# Designing a minibinder for an AlpA family protein

The target is an AlpA family phage regulatory protein from Burkholderiales, possibly a single domain of it.

Target sequence: MAEKTNVVSIKPAYLDRHSVAAFVSLSVVAMERAVVAGTFPKPRQLTKQRVGWLVRDVEAWCESRPTSSILPVANCGQRAELVGQALQP

Starting 90-residue binder: SELMQLLRARRAATEFMASDDFSVKQGRKVLKEFGKIKYFSDQYKDFNRQLNKVEDSNLSKKDKEDKTVSIVFDIFWAIEFRLEELAANQ

Folding the sequences together gives this model.
């Protein structure tokens, strides 16, 4: 069953810097600066030379993003849509 | 001491990340502080190779800067993981 499954789409547990930045719609530089500033999830150490972001940590950050208003505004759905796009692998 | 070297290198990396100058030249200042830490001798060689590759590349100024930021970011987190390790083993 596992033979020749290289065409099967597997949802990764970790994202590299380019994938996580794209996932949350930030530039790599903006994302990395936010990590150092403490406003974006810390990476996990994968090896001595490699870091990666656990998808679950990034998704929790996405869900914790504040909404801009409690008043009914036309753009509330757009913010939920943006967060939804950031959660796509 | 290792702790003092770690803290000095972390400050250099943090200052770089908060700056508006992401040049390879500024990244080398961080790398020099990192290179003083004996624990990281192998990682230093790898980061130095990476930064040399960026410097010698045909990439645009902006792309060189972006890659330099990522190298300094990786240096910062190597230091952070070591600091966490030392604190956990106290």
């Amino acid at each position: 069953m596992a033979e020749k499954t290289n065409v099967v789409s597997i949802k990764p547990a970790y994202l590299d810097r380019h994938s996580v930045a794209a996932f949350v719609s930030l530039s790599v530089v903006a994302m990395e600066r936010a990590v150092v500033a403490g406003t974006f999830p810390k990476p996990r150490q994968l090896t001595k030379q490699r870091v990666g972001w656990l998808v679950r940590d990034v998704e929790a950050w996405c869900e914790s993003r504040p909404t801009s208003s409690i008043l009914p505004v036309a753009n509330c759905g757009q913010r939920a849509e943006l967060v939804g796009q950031a959660l796509q692998p | 001491s290792e702790l003092m070297q770690l803290l000095r290198a972390r400050r250099a990396a943090t200052e770089f990340m908060a700056s508006d100058d992401f040049s390879v030249k500024q990244g080398r200042k961080v790398l020099k502080e990192f290179g003083k830490i004996k624990y990281f001798s192998d990682q230093y060689k790898d980061f130095n190779r990476q930064l040399n590759k960026v410097e010698d590349s045909n990439l645009s100024k902006k792309d060189k800067e972006d890659k330099t930021v990522s190298i300094v970011f990786d240096i910062f987190w190597a230091i952070e993981f070591r600091l966490e390790e030392l604190a956990a083993n106290q």

The target's site combines helical residues (Arg17, Val28, Val29, Glu32, Arg33, Val35, Val36), strand residues (Gln45, Val51) and loop residues (Lys42, Pro43, Trp53). All structures and binding outcomes here are computed, not measured.

Each round edits the current lead, initially the starting binder. Edited residues belong to the binder, and the partners they touch belong to the target.

## Round 1: Val69 to Arg

Problem: Val69, in helix 4, rests against Val29. Would a long, charged side chain suit?

Solution: Predicted affinity falls. Arg69 keeps Val29 and forms a salt bridge with Glu32, but binder Met17 and Phe22 lose their packing on Arg33. Its bulk may disturb the fit.

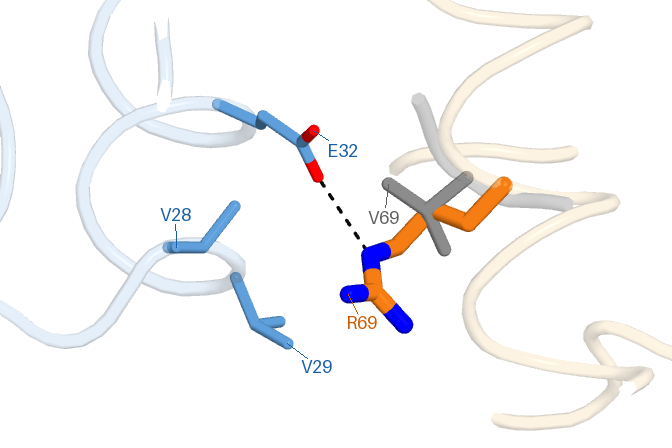
Val69 to Arg near Val29 and Glu32, with the old side chain gray, the new orange and target residues blue. Throughout, dashed lines are the polar contacts of just the one model drawn; the text follows the consensus of the predictions, so the two can differ.

## Round 2: Met17 to Gln, Phe81 to Lys

Problem: Met17, in helix 1, touches Glu32, Arg33 and Val36. Phe81, in helix 4, covers Arg44, Gln45 and Val51. Can both turn polar?

Solution: Predicted binding weakens sharply, and no reliable complex emerges. Lost hydrophobic packing at either position could be responsible.

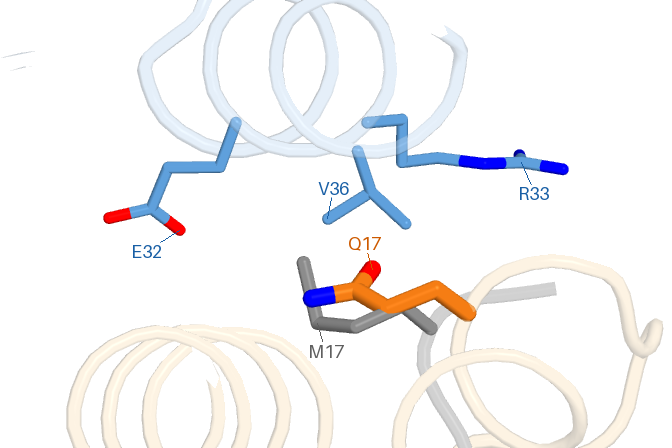
Met17 to Gln beside Glu32, Arg33 and Val36.

## Round 3: Val69 to Asn, Ser70 to Val

Problem: Val69 touches Val29, while Ser70 hydrogen-bonds to Arg17 and Glu32. What if these neighbours trade polarity?

Solution: This is a much poorer predicted binder. Asn69 bonds to Glu32 but leaves Val29, and Val70 merely leans on Arg17. The original arrangement probably matches the surface better.

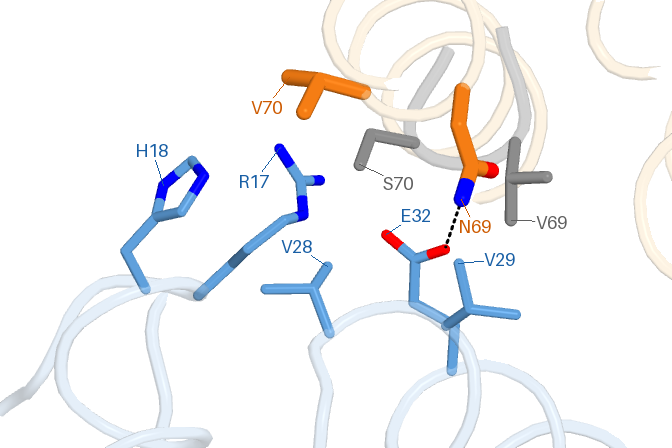
Val69 to Asn and Ser70 to Val near Arg17, Val29 and Glu32.

## Round 4: Phe22 to Pro, Phe73 to Ile

Problem: Loop residue Phe22 lies against Arg33. Phe73, in helix 4, sits among Glu32, Val35, Val36, Pro43 and Trp53. Can smaller residues serve?

Solution: Predicted affinity plunges, leaving no dependable pose. Ile may underfill the pocket, or Pro may distort the loop.

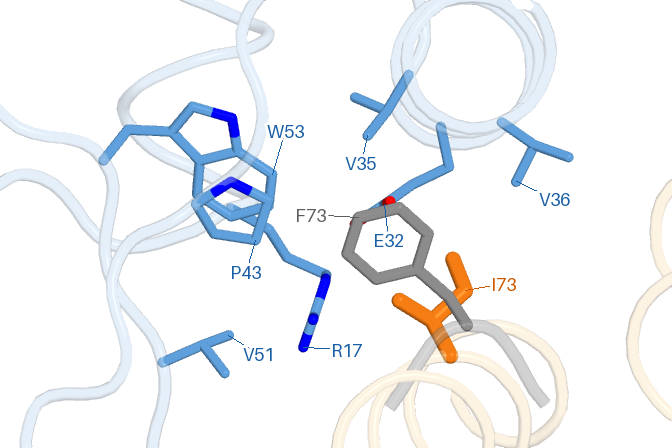
Phe73 to Ile amid Glu32, Val35, Val36, Pro43 and Trp53.

## Round 5: Glu15 to Arg

Problem: Glu15, in helix 1, has no lasting target contact. Does reversing its charge matter?

Solution: Predicted binding holds level, probably because Arg15 also stays clear of the target. The edit is dropped.

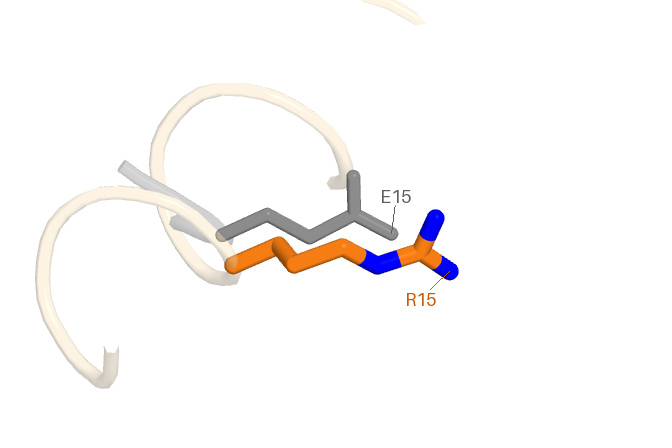
Glu15 to Arg, with no target residue nearby.

## Round 6: Ser41 to Gly

Problem: Ser41, in helix 3, also lacks a steady partner. What does removing its side chain do?

Solution: Predicted affinity rises, and this becomes the current lead. Gly41 gains no partner and binder Phe73 loses Pro43, so contacts do not explain the gain.

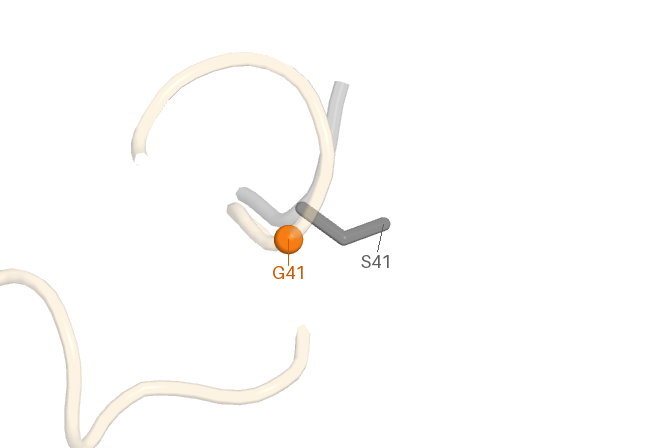
Ser41 to Gly, with no target residue nearby.

## Round 7: Gln43 to Asn, Phe76 to Tyr

Problem: Gln43, in helix 3, grazes Lys48. Phe76, in helix 4, covers Val36. How do close chemical relatives fare?

Solution: Predicted affinity barely moves, and neither edit is kept. Both replacements preserve the old contacts.

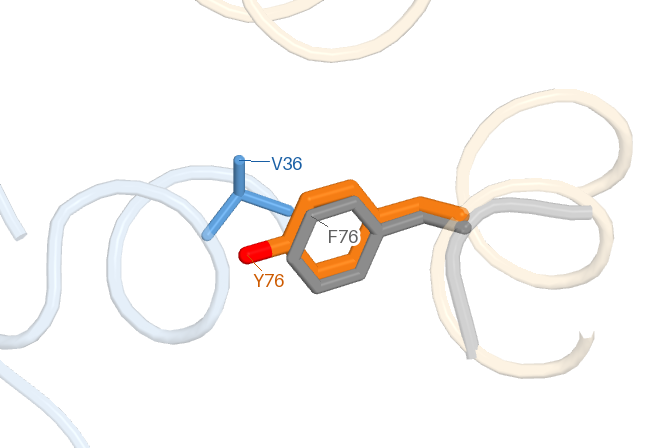
Phe76 to Tyr beside Val36.

## Round 8: Phe76 to Tyr

Problem: Phe76 still covers Val36. What does adding a hydroxyl do alone?

Solution: Predicted binding is again steady, so Phe stays. Tyr76 still meets Val36, suggesting that either ring serves.

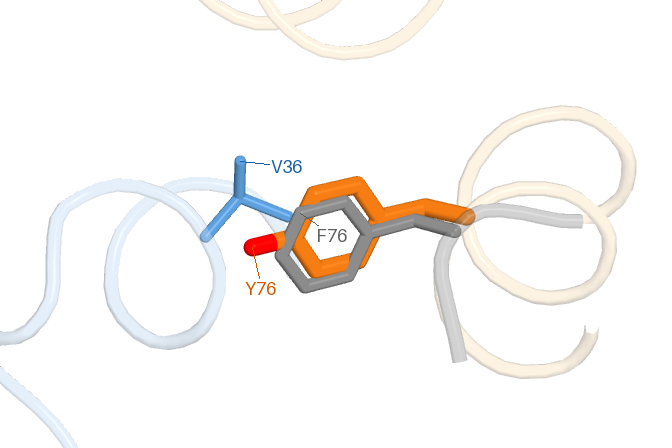
Phe76 to Tyr, made alone, beside Val36.

## Round 9: Ala18 to Ile, Ser70 to Glu

Problem: Ala18, in helix 1, brushes Arg33, and Ser70 bonds to Glu32. Is there room for larger residues?

Solution: The pair is expected to hurt. Ile18 still only brushes Arg33, while Glu70 trades the hydrogen bond for packing on Arg17 and Val28. An acid near Glu32 may be unwelcome.

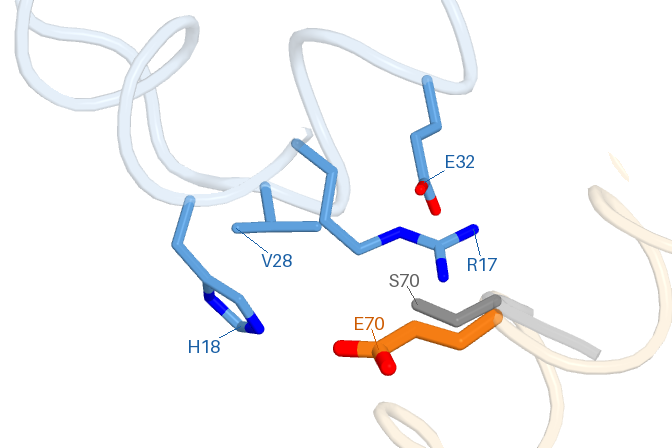
Ser70 to Glu near Arg17, Val28 and Glu32.

## Round 10: Thr14 to Tyr, Val69 to Lys

Problem: Thr14, in helix 1, touches Val36, and Val69 touches Val29. Can both grow?

Solution: Predicted affinity drops steeply, and the binder cannot be placed reliably. Lys69 may crowd the interface as Arg seemed to, though Tyr14 could too.

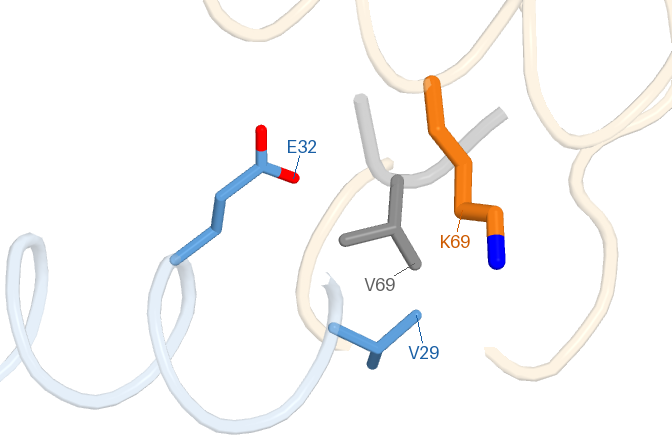
Val69 to Lys near Val29 and Glu32.

## Round 11: Ser19 to Val, Asp74 to Gly

Problem: Loop residue Ser19 makes a backbone hydrogen bond with Arg33. Asp74, in helix 4, forms a salt bridge with Arg17. Are these links dispensable?

Solution: The edits are predicted to weaken binding greatly. Both links vanish, and new salt bridges elsewhere apparently cannot compensate. Gly may also loosen the helix.

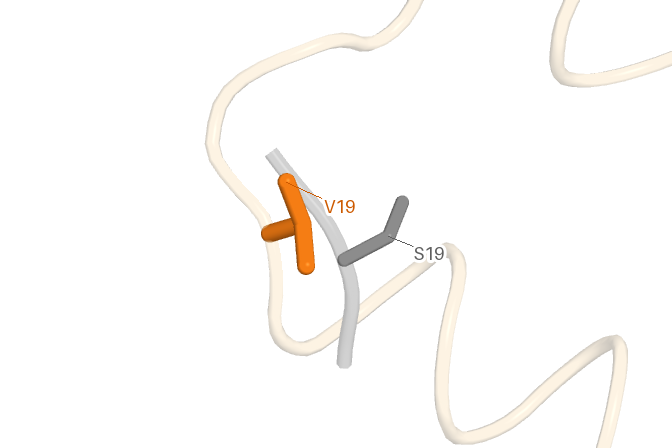
Ser19 to Val, with no target residue nearby.

## Round 12: Phe76 to Glu

Problem: Can an acid replace the ring that covers Val36?

Solution: Predicted affinity falls a long way. Glu76 hardly reaches Val36. Since Tyr was tolerated, this nonpolar spot probably needs hydrophobic cover.

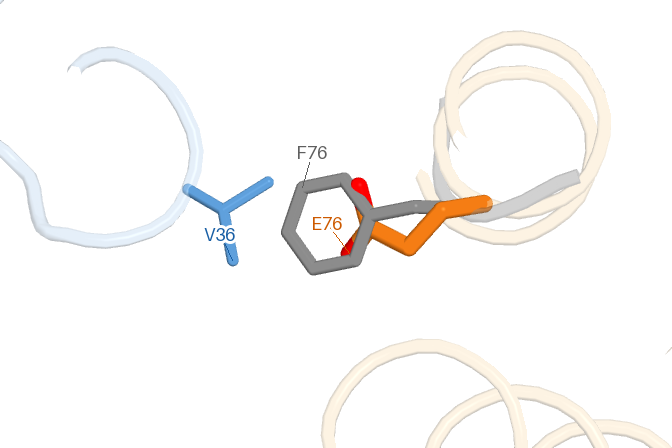
Phe76 to Glu beside Val36.

## Round 13: Ser70 to Asp, Phe81 to Trp

Problem: Ser70 bonds to Glu32, and Phe81 covers Gln45 and Val51. What do a short acid and a broader ring bring?

Solution: They make a poorer predicted binder. Asp70 leaves Glu32 for a salt bridge with Arg17 and a hydrogen bond to His18, while Trp81 adds Arg44. Binder Met17 and Phe22 lose their packing on Arg33, which may outweigh these gains.

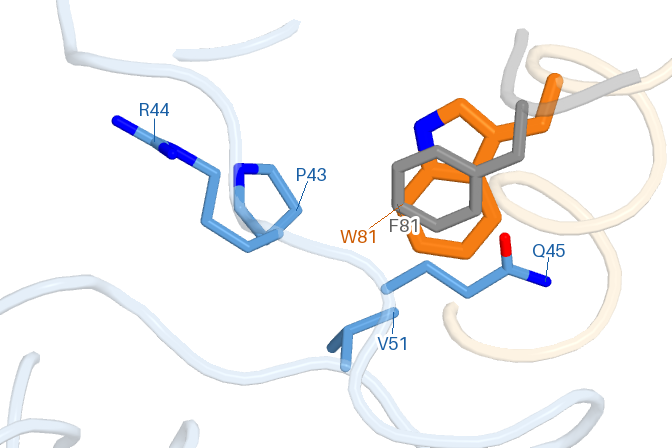
Phe81 to Trp near Arg44, Gln45 and Val51.

## Round 14: Met17 to Ala, Gln43 to Asn

Problem: Met17 lies against Glu32, Arg33 and Val36, and Gln43 grazes Lys48. What follows from shortening both?

Solution: Predicted binding strengthens, and both edits enter the current lead. The pose shifts: Ala17 keeps only the backbone bond to Arg33, while Asn43 meets Lys48 and hydrogen-bonds to Gln49. Asn43 made no difference in round 7, so it may depend on this new pose.

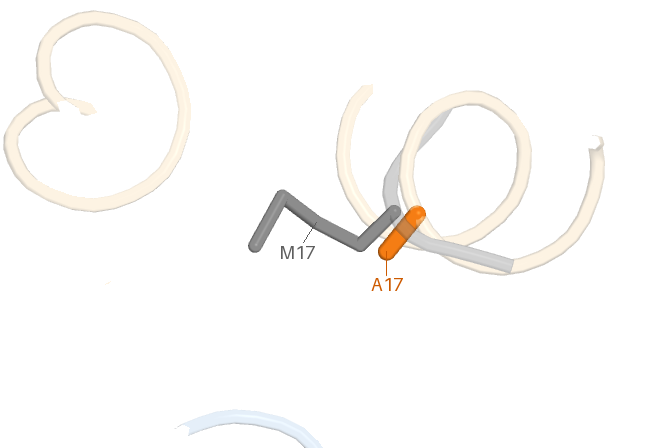
Met17 to Ala, with the old binder laid onto the new pose and no target residue nearby.

## Round 15: Ala17 to Leu, Phe47 to Ala

Problem: Ala17 has its backbone bond to Arg33, and Phe47, in helix 3, rests on Gln49. What if one grows and the other shrinks?

Solution: The pair is expected to hurt badly. Leu17 reaches Val36 but loses the bond, Ala47 leaves Gln49, and binder Phe40 and Asn43 release Lys48. Helix 3 may have lost its support.

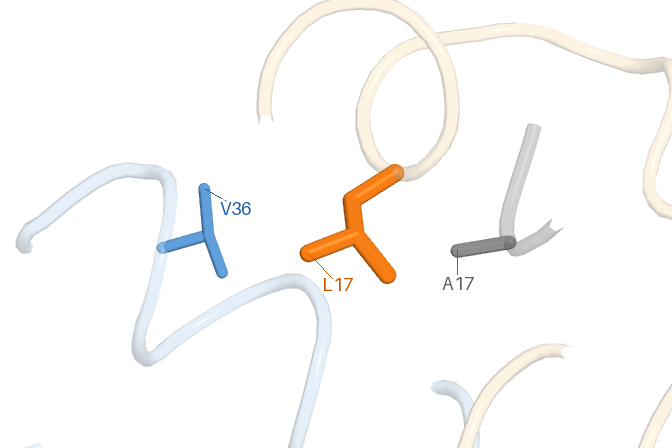
Ala17 to Leu beside Val36.

## Round 16: Val69 to Leu, Phe81 to Tyr

Problem: Val69 touches Val29, and Phe81 covers Arg44, Gln45 and Val51. Can each be slightly larger?

Solution: Predicted affinity falls heavily. Leu69 keeps Val29, while Tyr81 gives up Arg44 and bonds to the Pro43 backbone. These modest changes hardly explain so large a loss.

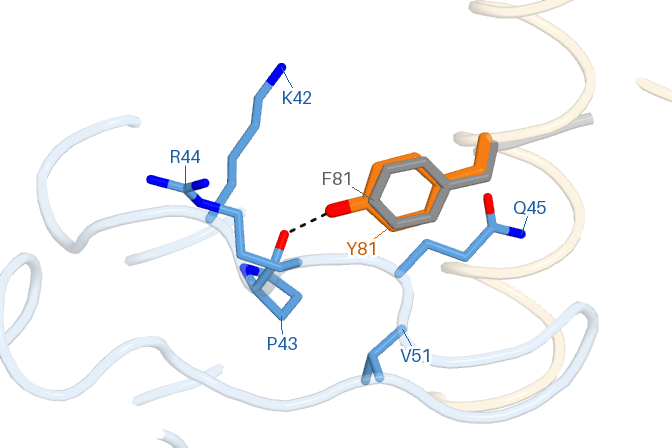
Phe81 to Tyr near Pro43, Arg44, Gln45 and Val51.

## Round 17: Ala17 to Met, Trp77 to Met

Problem: Ala17 bonds to Arg33. Trp77, in helix 4, bonds to Glu32 and touches Val35, Pro43 and Val51. How does Met suit both places?

Solution: This is a better predicted binder and becomes the current lead. The pose shifts again: Met17 adds Val36, Met77 settles on Lys42 and Pro43, and binder Phe22 returns to Arg33. A flexible chain at 77 may fit more easily, though neither edit is tested alone.

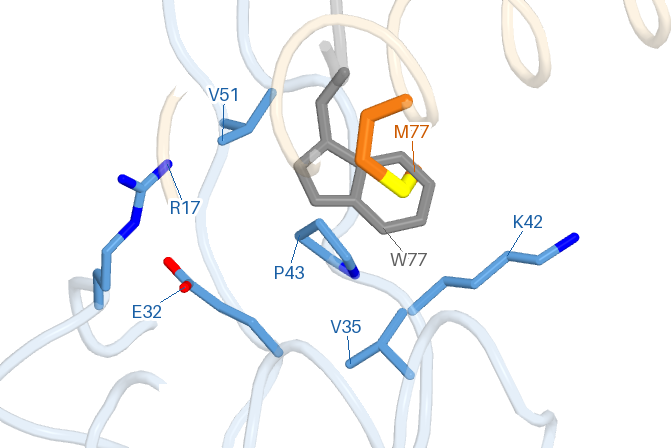
Trp77 to Met near Glu32, Val35, Lys42, Pro43 and Val51.

## Round 18: Val69 to Ala, Phe76 to Tyr

Problem: Val69 touches Val29, and Phe76 covers Val36. What do a smaller side chain and an added hydroxyl do?

Solution: Predicted affinity is essentially unchanged, so the current lead stands. Both contacts survive, suggesting that a small nonpolar residue suffices at 69.

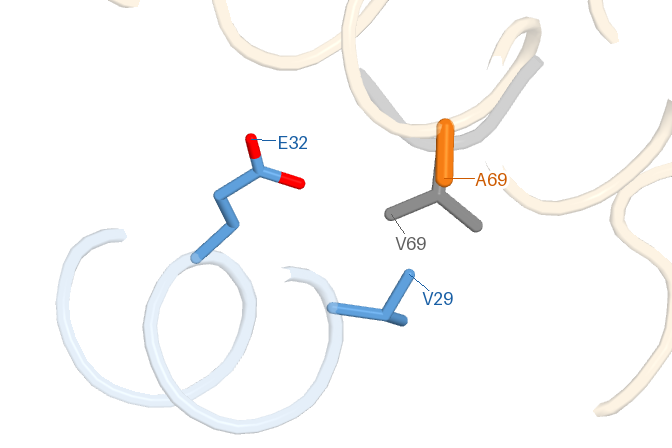
Val69 to Ala near Val29 and Glu32.

## What this target wants

The best design comes from round 17. It differs from the start by Ser41 to Gly, Gln43 to Asn and Trp77 to Met, and is a far better predicted binder with a confidently modelled interface.

Final sequence: SELMQLLRARRAATEFMASDDFSVKQGRKVLKEFGKIKYFGDNYKDFNRQLNKVEDSNLSKKDKEDKTVSIVFDIFMAIEFRLEELAANQ

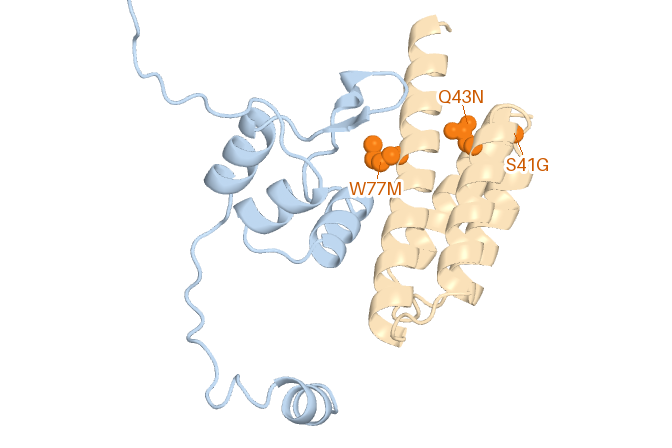
The final complex, with the target pale blue, the binder pale orange and changed side chains as orange spheres.

The predictions favor a largely hydrophobic face on binder helix 4: Phe73 in the pocket around Val35 and Trp53, Phe or Tyr at 76 over Val36, Met77 on Lys42 and Pro43, and Phe81 on Gln45 and Val51. Position 69 seems to need a small nonpolar side chain against Val29.

Polar links surround that face. Binder Ser70 bonds to Glu32, Asp74 pairs with Arg17, and Glu80 pairs with Lys42. Binder Met17, Ser19 and Phe22 hold Arg33.

The predictions argue against an acid at 76 or a long, charged residue at 69. Every design that replaces Ser70, Phe73, Asp74 or Phe81 also fares worse, although each carries a second edit. Here, an extra salt bridge is no guarantee of stronger predicted binding.